A binder to this site on a bacterial flavin reductase family protein must cover leucine, isoleucine and methionine side chains spread over helix and strands, while accommodating the arginines and polar groups among them.

Target sequence: MQLDPKNELSEELRRTMRLWATGVTVVTTQFGQRRSGMTVSAFTSISLEPPRVLVLLQKESVTCRLIRKSRIFAVSILGEGQEAISRQFAGLTALPEGADRFNGVRFVSHSTGSPVLADALAWMDCRVLRVINAGTHYMISGEVLATGRKESRSRPLVYQNRKYWRLAHSEPEI

Starting minibinder, 72 residues: GVDFSNMSDDEMMKFFQQFFSRDEMREFARELFADDDDDSSGFPDLDDLSPEQKSTFFRALAMFLAANLADQ

Predicted structure:
Amino acid sequence: MQLDPKNELSEELRRTMRLWATGVTVVTTQFGQRRSGMTVSAFTSISLEPPRVLVLLQKESVTCRLIRKSRIFAVSILGEGQEAISRQFAGLTALPEGADRFNGVRFVSHSTGSPVLADALAWMDCRVLRVINAGTHYMISGEVLATGRKESRSRPLVYQNRKYWRLAHSEPEI
Amino acid sequence: GVDFSNMSDDEMMKFFQQFFSRDEMREFARELFADDDDDSSGFPDLDDLSPEQKSTFFRALAMFLAANLADQ
């Protein structure tokens, strides 16, 4: 009996990717009076000129559906100490009746109206360029219309092996 | 762990070809790097991507796979 190479390779890839450390973001949007956001680790820049980024969102998520209508989104990069915000936007926090995931979280608007988390390490406010079918997810590319960073910058929140980590120390490249 | 940055471009390509056809990879690259409007008529083949574009392309493919596998 021949093993299905796809299943075996897929399992190995899953284990491999758990070792890859990422930052943590919250991707948000606004459409009229509706707002939505979700925790996303699948984020990267595509280019600086033009300034483009990429996020992956599950097709059936409320945030993904709302971004497809609004055509705007923001990416808020989380810093150390913001694990609770990460869990809340991942849907892992019990919320009061009638509250949404923004409960107790400060946010502001910039260019698009998408909620930017006020205490984020850094943020990007984007318009949607493309929505690319990626199996269970859409890959959404965006043009960065505005970006900012916290003045008193903390270290980033890191996610690896299904845990949150904090950087201990840094070493200059040169 | 295995560091993908130590693989040659050919080794990376062969790895991802276990999951994606060459045509799927071309279309993905076109979508990833195309300008707003269009014009895609001048879009280069996979072998014509710059080293920076190849790095971004492989990273995006890895994100695609990881996201789809994690949702099981």
């Amino acid at each position: 009996m021949q093993l299905d190479p796809k299943n075996e390779l897929s399992e190995e890839l899953r284990r491999t990717m758990r070792l890859w450390a990422t930052g943590v973001t919250v991707v948000t949007t606004q459409f009229g009076q509706r707002r939505s956001g979700m925790t996303v680790s699948a984020f990267t820049s595509i280019s600086l000129e033009p300034p483009r980024v990429l996020v992956l969102l599950q097709k059936e998520s409320v945030t993904c559906r709302l971004i497809r209508k609004s055509r705007i989104f923001a990416v808020s990069i989380l810093g150390e100490g913001q694990e609770a915000i990460s869990r809340q936007f991942a849907g892992l926090t019990a919320l009061p009746e009638g509250a949404d995931r923004f409960n107790g979280v400060r946010f502001v608007s910039h260019s698009t109206g998408s909620p930017v988390l006020a205490d984020a390490l850094a943020w990007m406010d984007c318009r949607v360029l493309r929505v690319i079918n990626a199996g269970t997810h859409y890959m959404i590319s965006g043009e960065v219309l505005a970006t900012g960073r916290k003045e008193s910058r903390s270290r980033p929140l890191v996610y690896q092996n299904r845990k949150y980590w904090r950087l201990a120390h840094s070493e200059p490249e040169i | 762990g295995v560091d993908f940055s130590n693989m040659s471009d050919d080794e990376m390509m062969k790895f991802f070809q276990q999951f994606f056809s060459r045509d799927e990879m071309r279309e993905f690259a076109r979508e990833l790097f195309a300008d707003d409007d269009d014009d895609s008529s001048g879009f280069p083949d996979l072998d014509d991507l710059s080293p920076e574009q190849k790095s971004t392309f492989f990273r995006a493919l890895a994100m695609f796979l990881a996201a789809n596998l994690a949702d099981q």

All structures, and all verdicts on whether binding rises, falls or holds, are computed rather than measured. Each round mutates the working design, the best binder so far. Residues belong to the binder unless assigned to the target.

Round 1 puts tyrosine in place of Phe19, glutamate in place of Asp35 and Asn68, and threonine in place of Asp71, and likely loses heavily on binding. The original residues touch target Leu9, pair with target Arg52 and hydrogen-bond around target Thr136. The variant cannot be placed reliably, so the cause is unresolved.

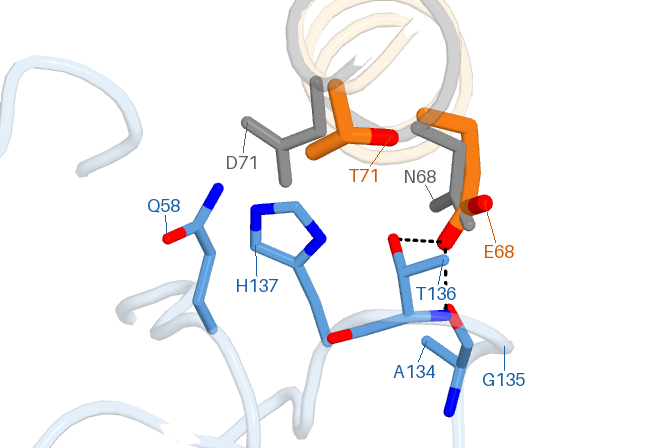
Glutamate in place of Asn68 and threonine in place of Asp71 near target Gln58, Thr136 and His137, with old side chains gray, new ones orange and target residues blue. Only one of the repeated predictions is pictured each time, with dashes for its possible hydrogen bonds; a bond that most other predictions lack is treated as absent in the text.

In round 2, glutamine in place of Glu31 is predicted to be neutral for affinity and is not kept. A salt bridge with target Arg130 gives way to a backbone hydrogen bond, while contact with target Ile132 persists, so the charge appears dispensable.

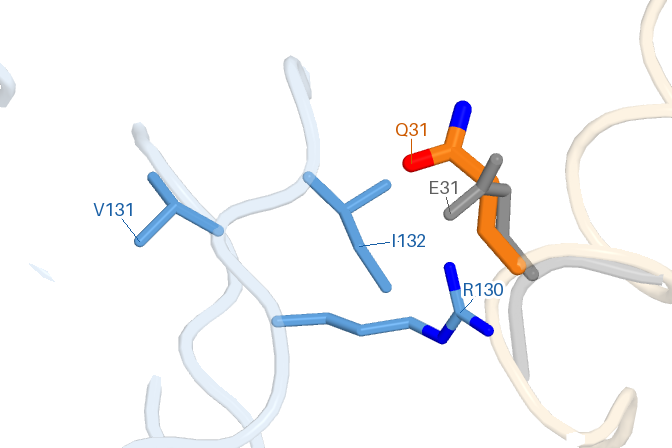
Glutamine in place of Glu31, beside target Arg130 and Ile132.

With leucine in place of Ala62 in round 3, modelled binding surpasses that of the working design. Alanine makes no consistent contact from this position in helix 3, whereas leucine reaches target Met17, probably burying more nonpolar surface. Leu62 is carried forward.

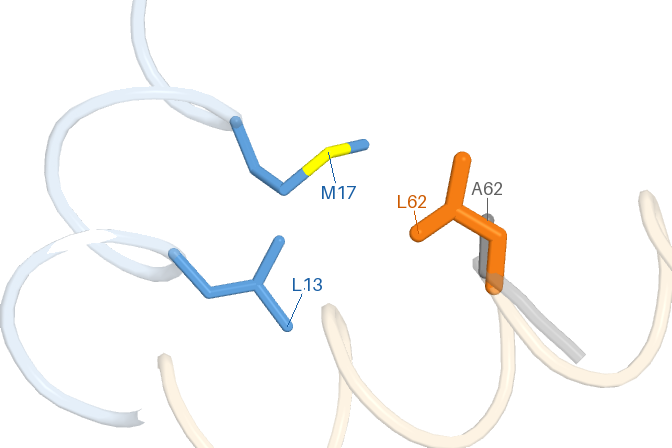
Leucine in place of Ala62, with target Leu13 and Met17.

The round 4 variant, asparagine in place of Asp71, ties on predicted affinity and is set aside. The amide keeps hydrogen bonds to target Gln58 and Thr136 but drops one to target His137. New contacts of Leu32 and Phe33 with target Ile46 may offset this and other losses.

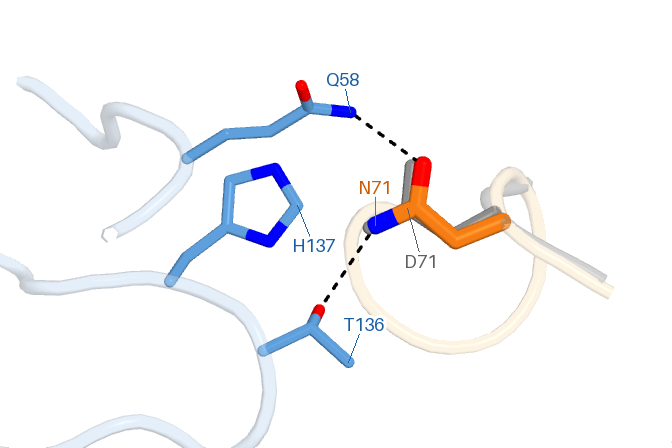
Asparagine in place of Asp71, with target Gln58, Thr136 and His137.

With asparagine in place of Gln18 in round 5, computed affinity goes up, and the mutation is kept. Both amides rest against target Leu9 from helix 1, and Asp36 loses a salt bridge to target Arg130, so the contacts do not explain the gain.

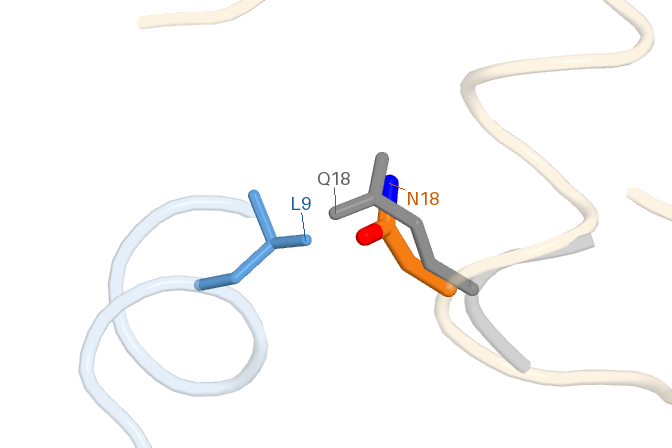
Asparagine in place of Gln18, next to target Leu9.

Round 6 combines leucine in place of Phe28, glutamine in place of Glu31, isoleucine in place of Phe64 and tyrosine in place of Leu69, and likely loses by a wide margin. Leu28 only grazes target Ile132 and Met139, which phenylalanine covers, and Tyr69 gives up leucine's packing against target Leu3 and Leu13. Phe19 also leaves target Leu3. Poorer nonpolar coverage is a plausible cause, though no mutation is isolated.

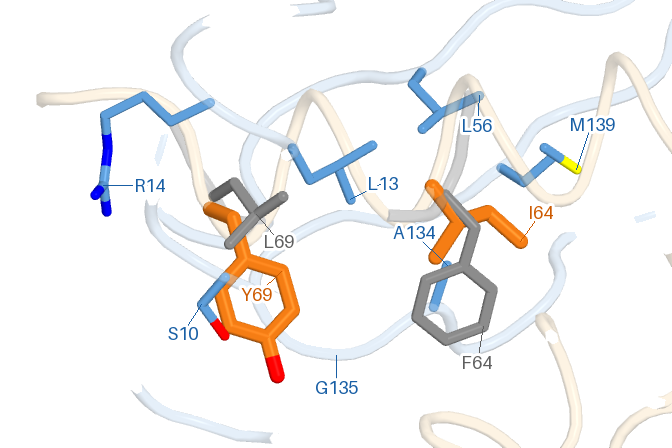
Tyrosine in place of Leu69 and isoleucine in place of Phe64, among target Ser10, Leu13, Leu56 and Met139.

In round 7, leucine in place of Val2 leaves expected affinity unchanged and is not adopted. Valine brushes target Thr16, while leucine lies against target Leu9 and Leu13. Any benefit may be cancelled as Thr56 loses its hydrogen bond to the backbone of target Ile46.

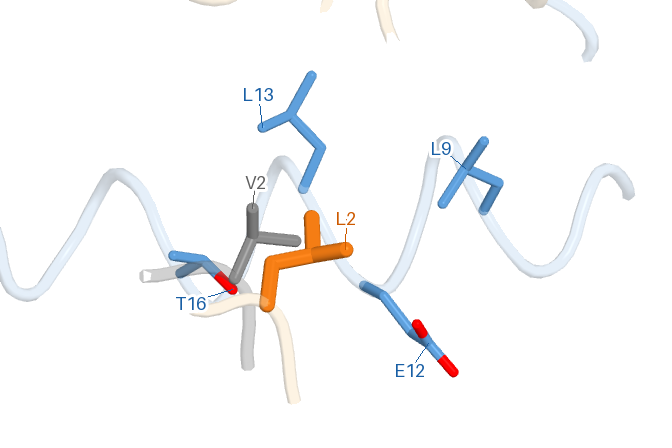
Leucine in place of Val2, near target Leu9, Leu13 and Thr16.

With glutamine in place of Glu31 and alanine in place of Thr56 in round 8, predicted binding exceeds that of the working design, and both are retained. Gln31 again trades the salt bridge with target Arg130 for a backbone hydrogen bond. Ala56 stays against target Ile46 without threonine's hydrogen bond. The tie in round 2 points toward Ala56 or the combination, but alanine is not tested alone.

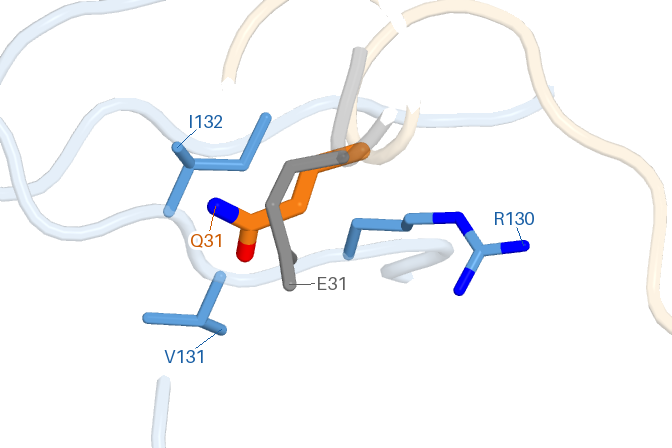
Glutamine in place of Glu31, alongside target Arg130, Val131 and Ile132.

The round 9 variant has valine in place of Glu24, phenylalanine in place of Leu32, threonine in place of Ala67 and proline in place of Asp71, and loses badly on computed affinity. Beforehand, Glu24 hydrogen-bonds to the backbone of target Met1, and Leu32 and Ala67 meet target Leu54 and His137, respectively. Crowding or helix disruption is possible, but no dependable model of the complex emerges.

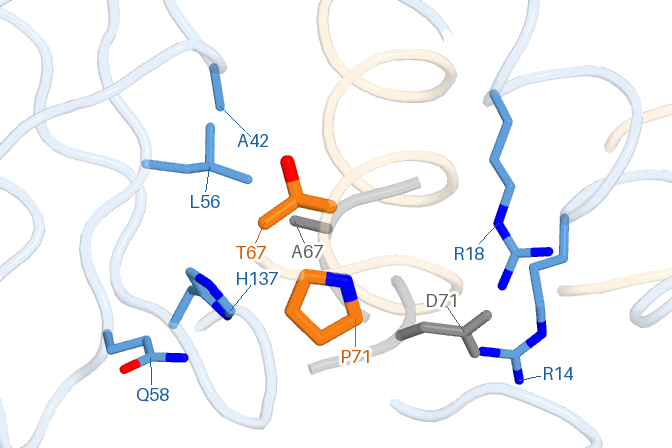
Threonine in place of Ala67 and proline in place of Asp71, with target Leu56, Gln58 and His137.

Round 10 introduces isoleucine in place of Phe19, tyrosine in place of Phe20 and Asn68, and arginine in place of Phe28, and predicted affinity falls steeply. The three phenylalanines cover nonpolar target residues, including Met1, Leu3 and Ile132, and Asn68 hydrogen-bonds to target Ala134 and Thr136. Arginine would seem ill suited to a nonpolar patch, but the variant's placement is too uncertain to assign blame.

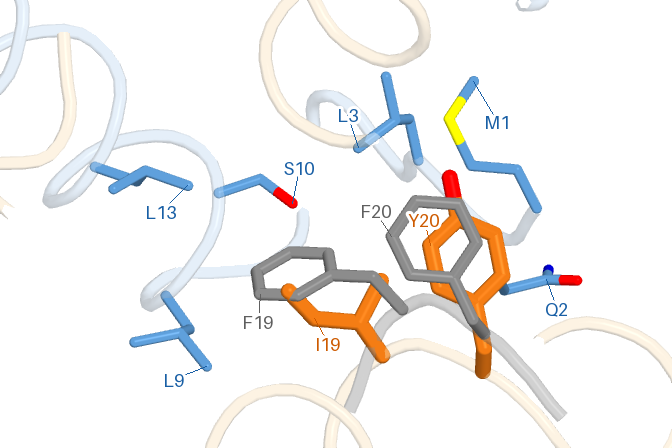
Isoleucine in place of Phe19 and tyrosine in place of Phe20, overlaid on the earlier design's pose near target Met1, Leu3, Leu9 and Leu13.

In round 11, glutamate in place of Ala56 likely loses on binding. It keeps contact with target Ile46 and adds a salt bridge to target Arg52, but Leu32 leaves target Leu54 and Arg59 loses its hydrogen bond to target Thr44. The longer, charged side chain may cost its neighbours more than the ion pair returns.

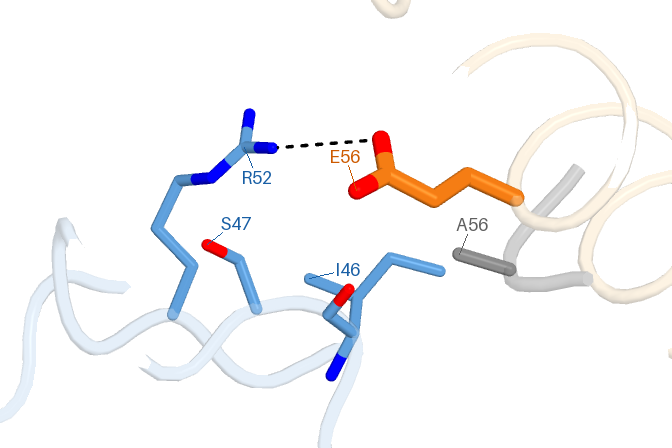
Glutamate in place of Ala56, with target Ile46, Ser47 and Arg52.

In round 12, valine in place of Asn18, leucine in place of Phe19, methionine in place of Glu52 and glutamine in place of Leu69 together greatly reduce modelled affinity. Met52 settles on target Leu48, but Val18 scarcely reaches target Leu9, and positions 19 and 69 both release target Leu3 and Leu13. Those losses probably outweigh the added contacts.

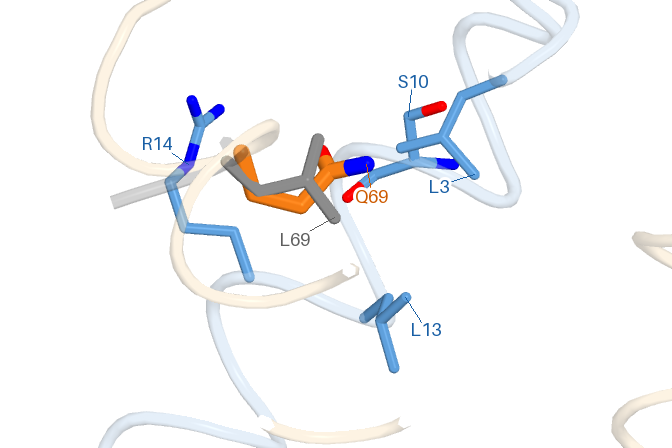
Glutamine in place of Leu69, among target Leu3, Ser10, Leu13 and Arg14.

Round 13 returns to leucine in place of Val2, and computed binding resembles that of the working design, so valine stays. Packing against target Glu12, Leu13 and Thr16 replaces a backbone hydrogen bond to target Thr16, apparently an even exchange.

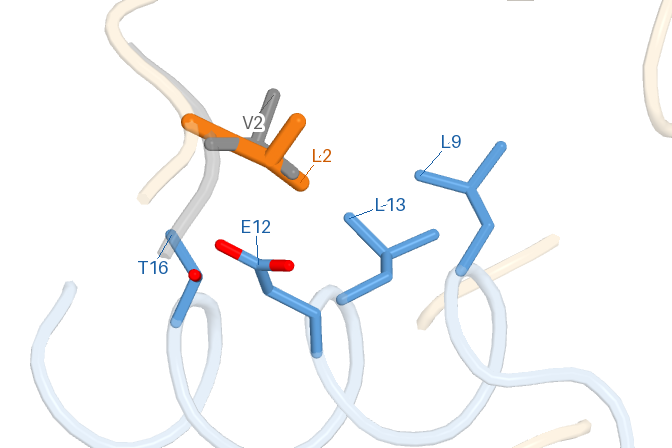
Leucine in place of Val2, beside target Glu12, Leu13 and Thr16.

The round 14 variant carries glutamine in place of Phe19, valine in place of Leu62, histidine in place of Leu69 and asparagine in place of Asp71, and loses heavily on predicted affinity. Val62 still meets target Met17, and Asn71 touches target Gln58. The more polar residues at 19 and 69 abandon target Leu3 and Leu13, again suggesting that this patch needs nonpolar cover.

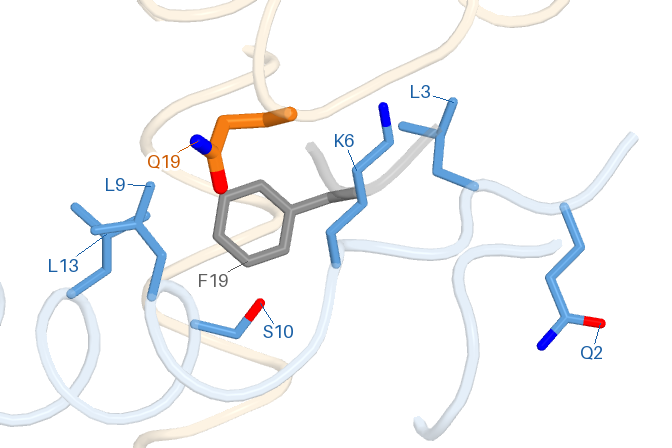
Glutamine in place of Phe19, near target Gln2, Leu3, Leu9 and Leu13.

With leucine in place of Val2, Phe28 and Phe57, and asparagine in place of Asp71, expected affinity goes up in round 15, and all four are kept. Asn71 hydrogen-bonds to target Gln58 and Thr136, where aspartate by now has no stable contact. Leu28 preserves packing against target Ile132 and Met139, Leu2 only skims the target, and position 57 still lacks a steady partner. Leu32 and Phe33 also gain contact with target Ile46. No single mutation earns the credit, and Leu2 and Asn71 each tie when tried alone.

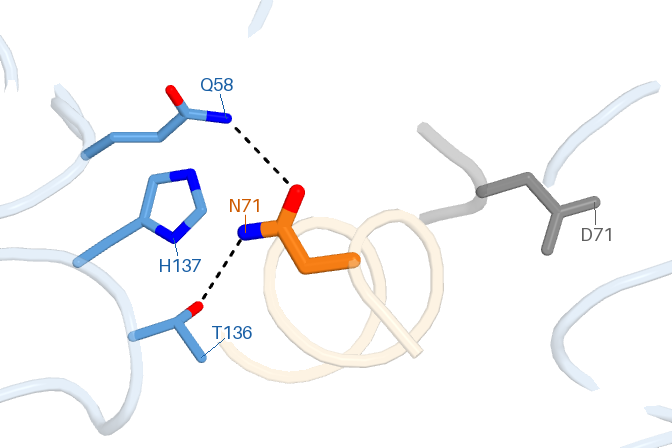
Asparagine in place of Asp71 near target Gln58, Thr136 and His137, with the old binder overlaid on the new pose.

In round 16, leucine in place of Ala60 likely loses by a large margin. Alanine lies at the edge of contact with target Leu54 and Met139. Leucine presses on target Thr44 and Leu54, and Leu32 loses its hold on the latter, suggesting too little room for the added bulk.

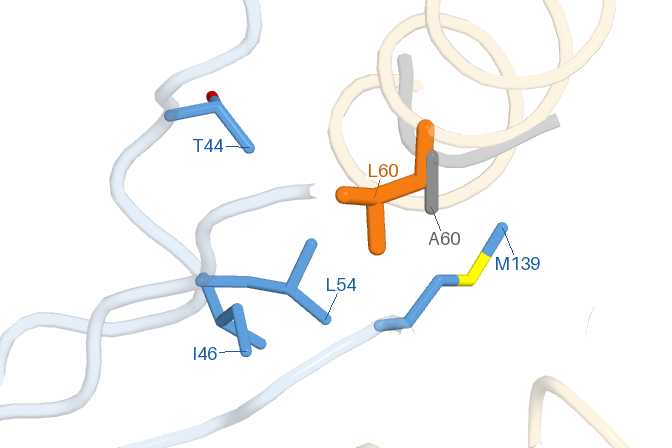
Leucine in place of Ala60, among target Thr44, Ile46, Leu54 and Met139.

In round 17, asparagine in place of Leu2, isoleucine in place of Phe33, valine in place of Phe64 and lysine in place of Leu65 sharply reduce predicted affinity. Position 33 loses target Ile46 and position 64 loses target Met1. Lys65 hydrogen-bonds to target Ser10, but positions 19, 65 and 69 all part from target Leu3. The new polar contacts probably cannot repay the lost packing.

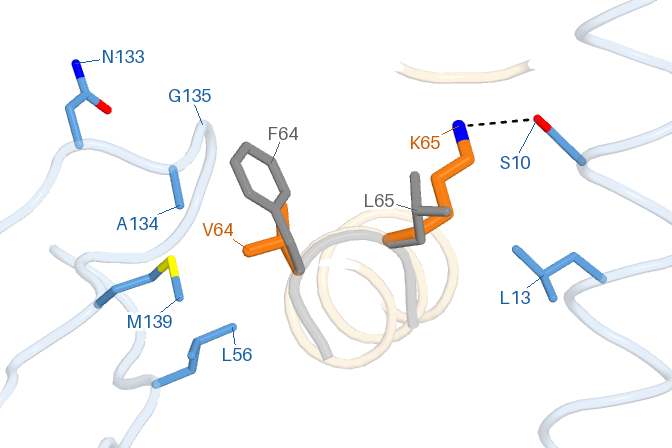
Valine in place of Phe64 and lysine in place of Leu65, with target Ser10, Leu13, Ala134 and Met139.

The best design overall comes from round 15 and is predicted to bind far better than the start, through a confidently modelled interface. It carries Leu2, Asn18, Leu28, Gln31, Ala56, Leu57, Leu62 and Asn71.

Final sequence: GLDFSNMSDDEMMKFFQNFFSRDEMRELARQLFADDDDDSSGFPDLDDLSPEQKSALFRALLMFLAANLANQ

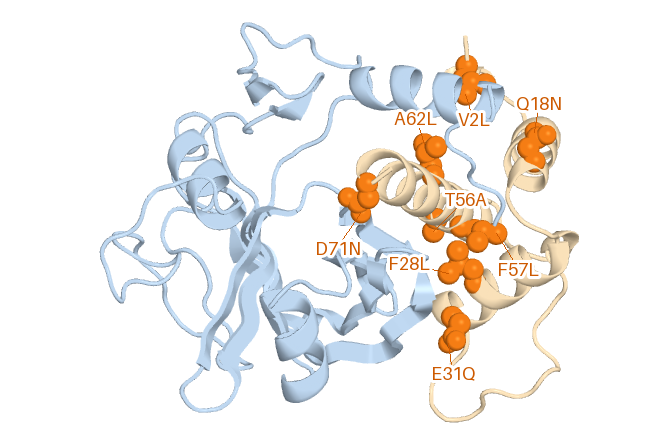
The final complex, with the target pale blue, the binder pale orange and side chains that differ from the start as orange spheres.

The predictions favor broad nonpolar coverage of this target. Phe19, Leu65 and Leu69 cover target Leu3 and Leu13, and Leu62 reaches target Met17. Leu28, Leu32, Phe33, Met63 and Phe64 span the strands around target Ile46, Leu54, Ile132 and Met139. Neutral amides suit the polar edges, with Gln31 at target Arg130 and Asn68 and Asn71 around target Thr136, and asparagine is preferred to glutamine at binder position 18. Alanine fares best of the residues tried at binder positions 56 and 60, where glutamate and leucine, respectively, are disfavored despite making new contacts. Replacing Phe19, Phe64, Asn68 or Leu69 also appears best avoided, although that evidence comes only from combined mutations.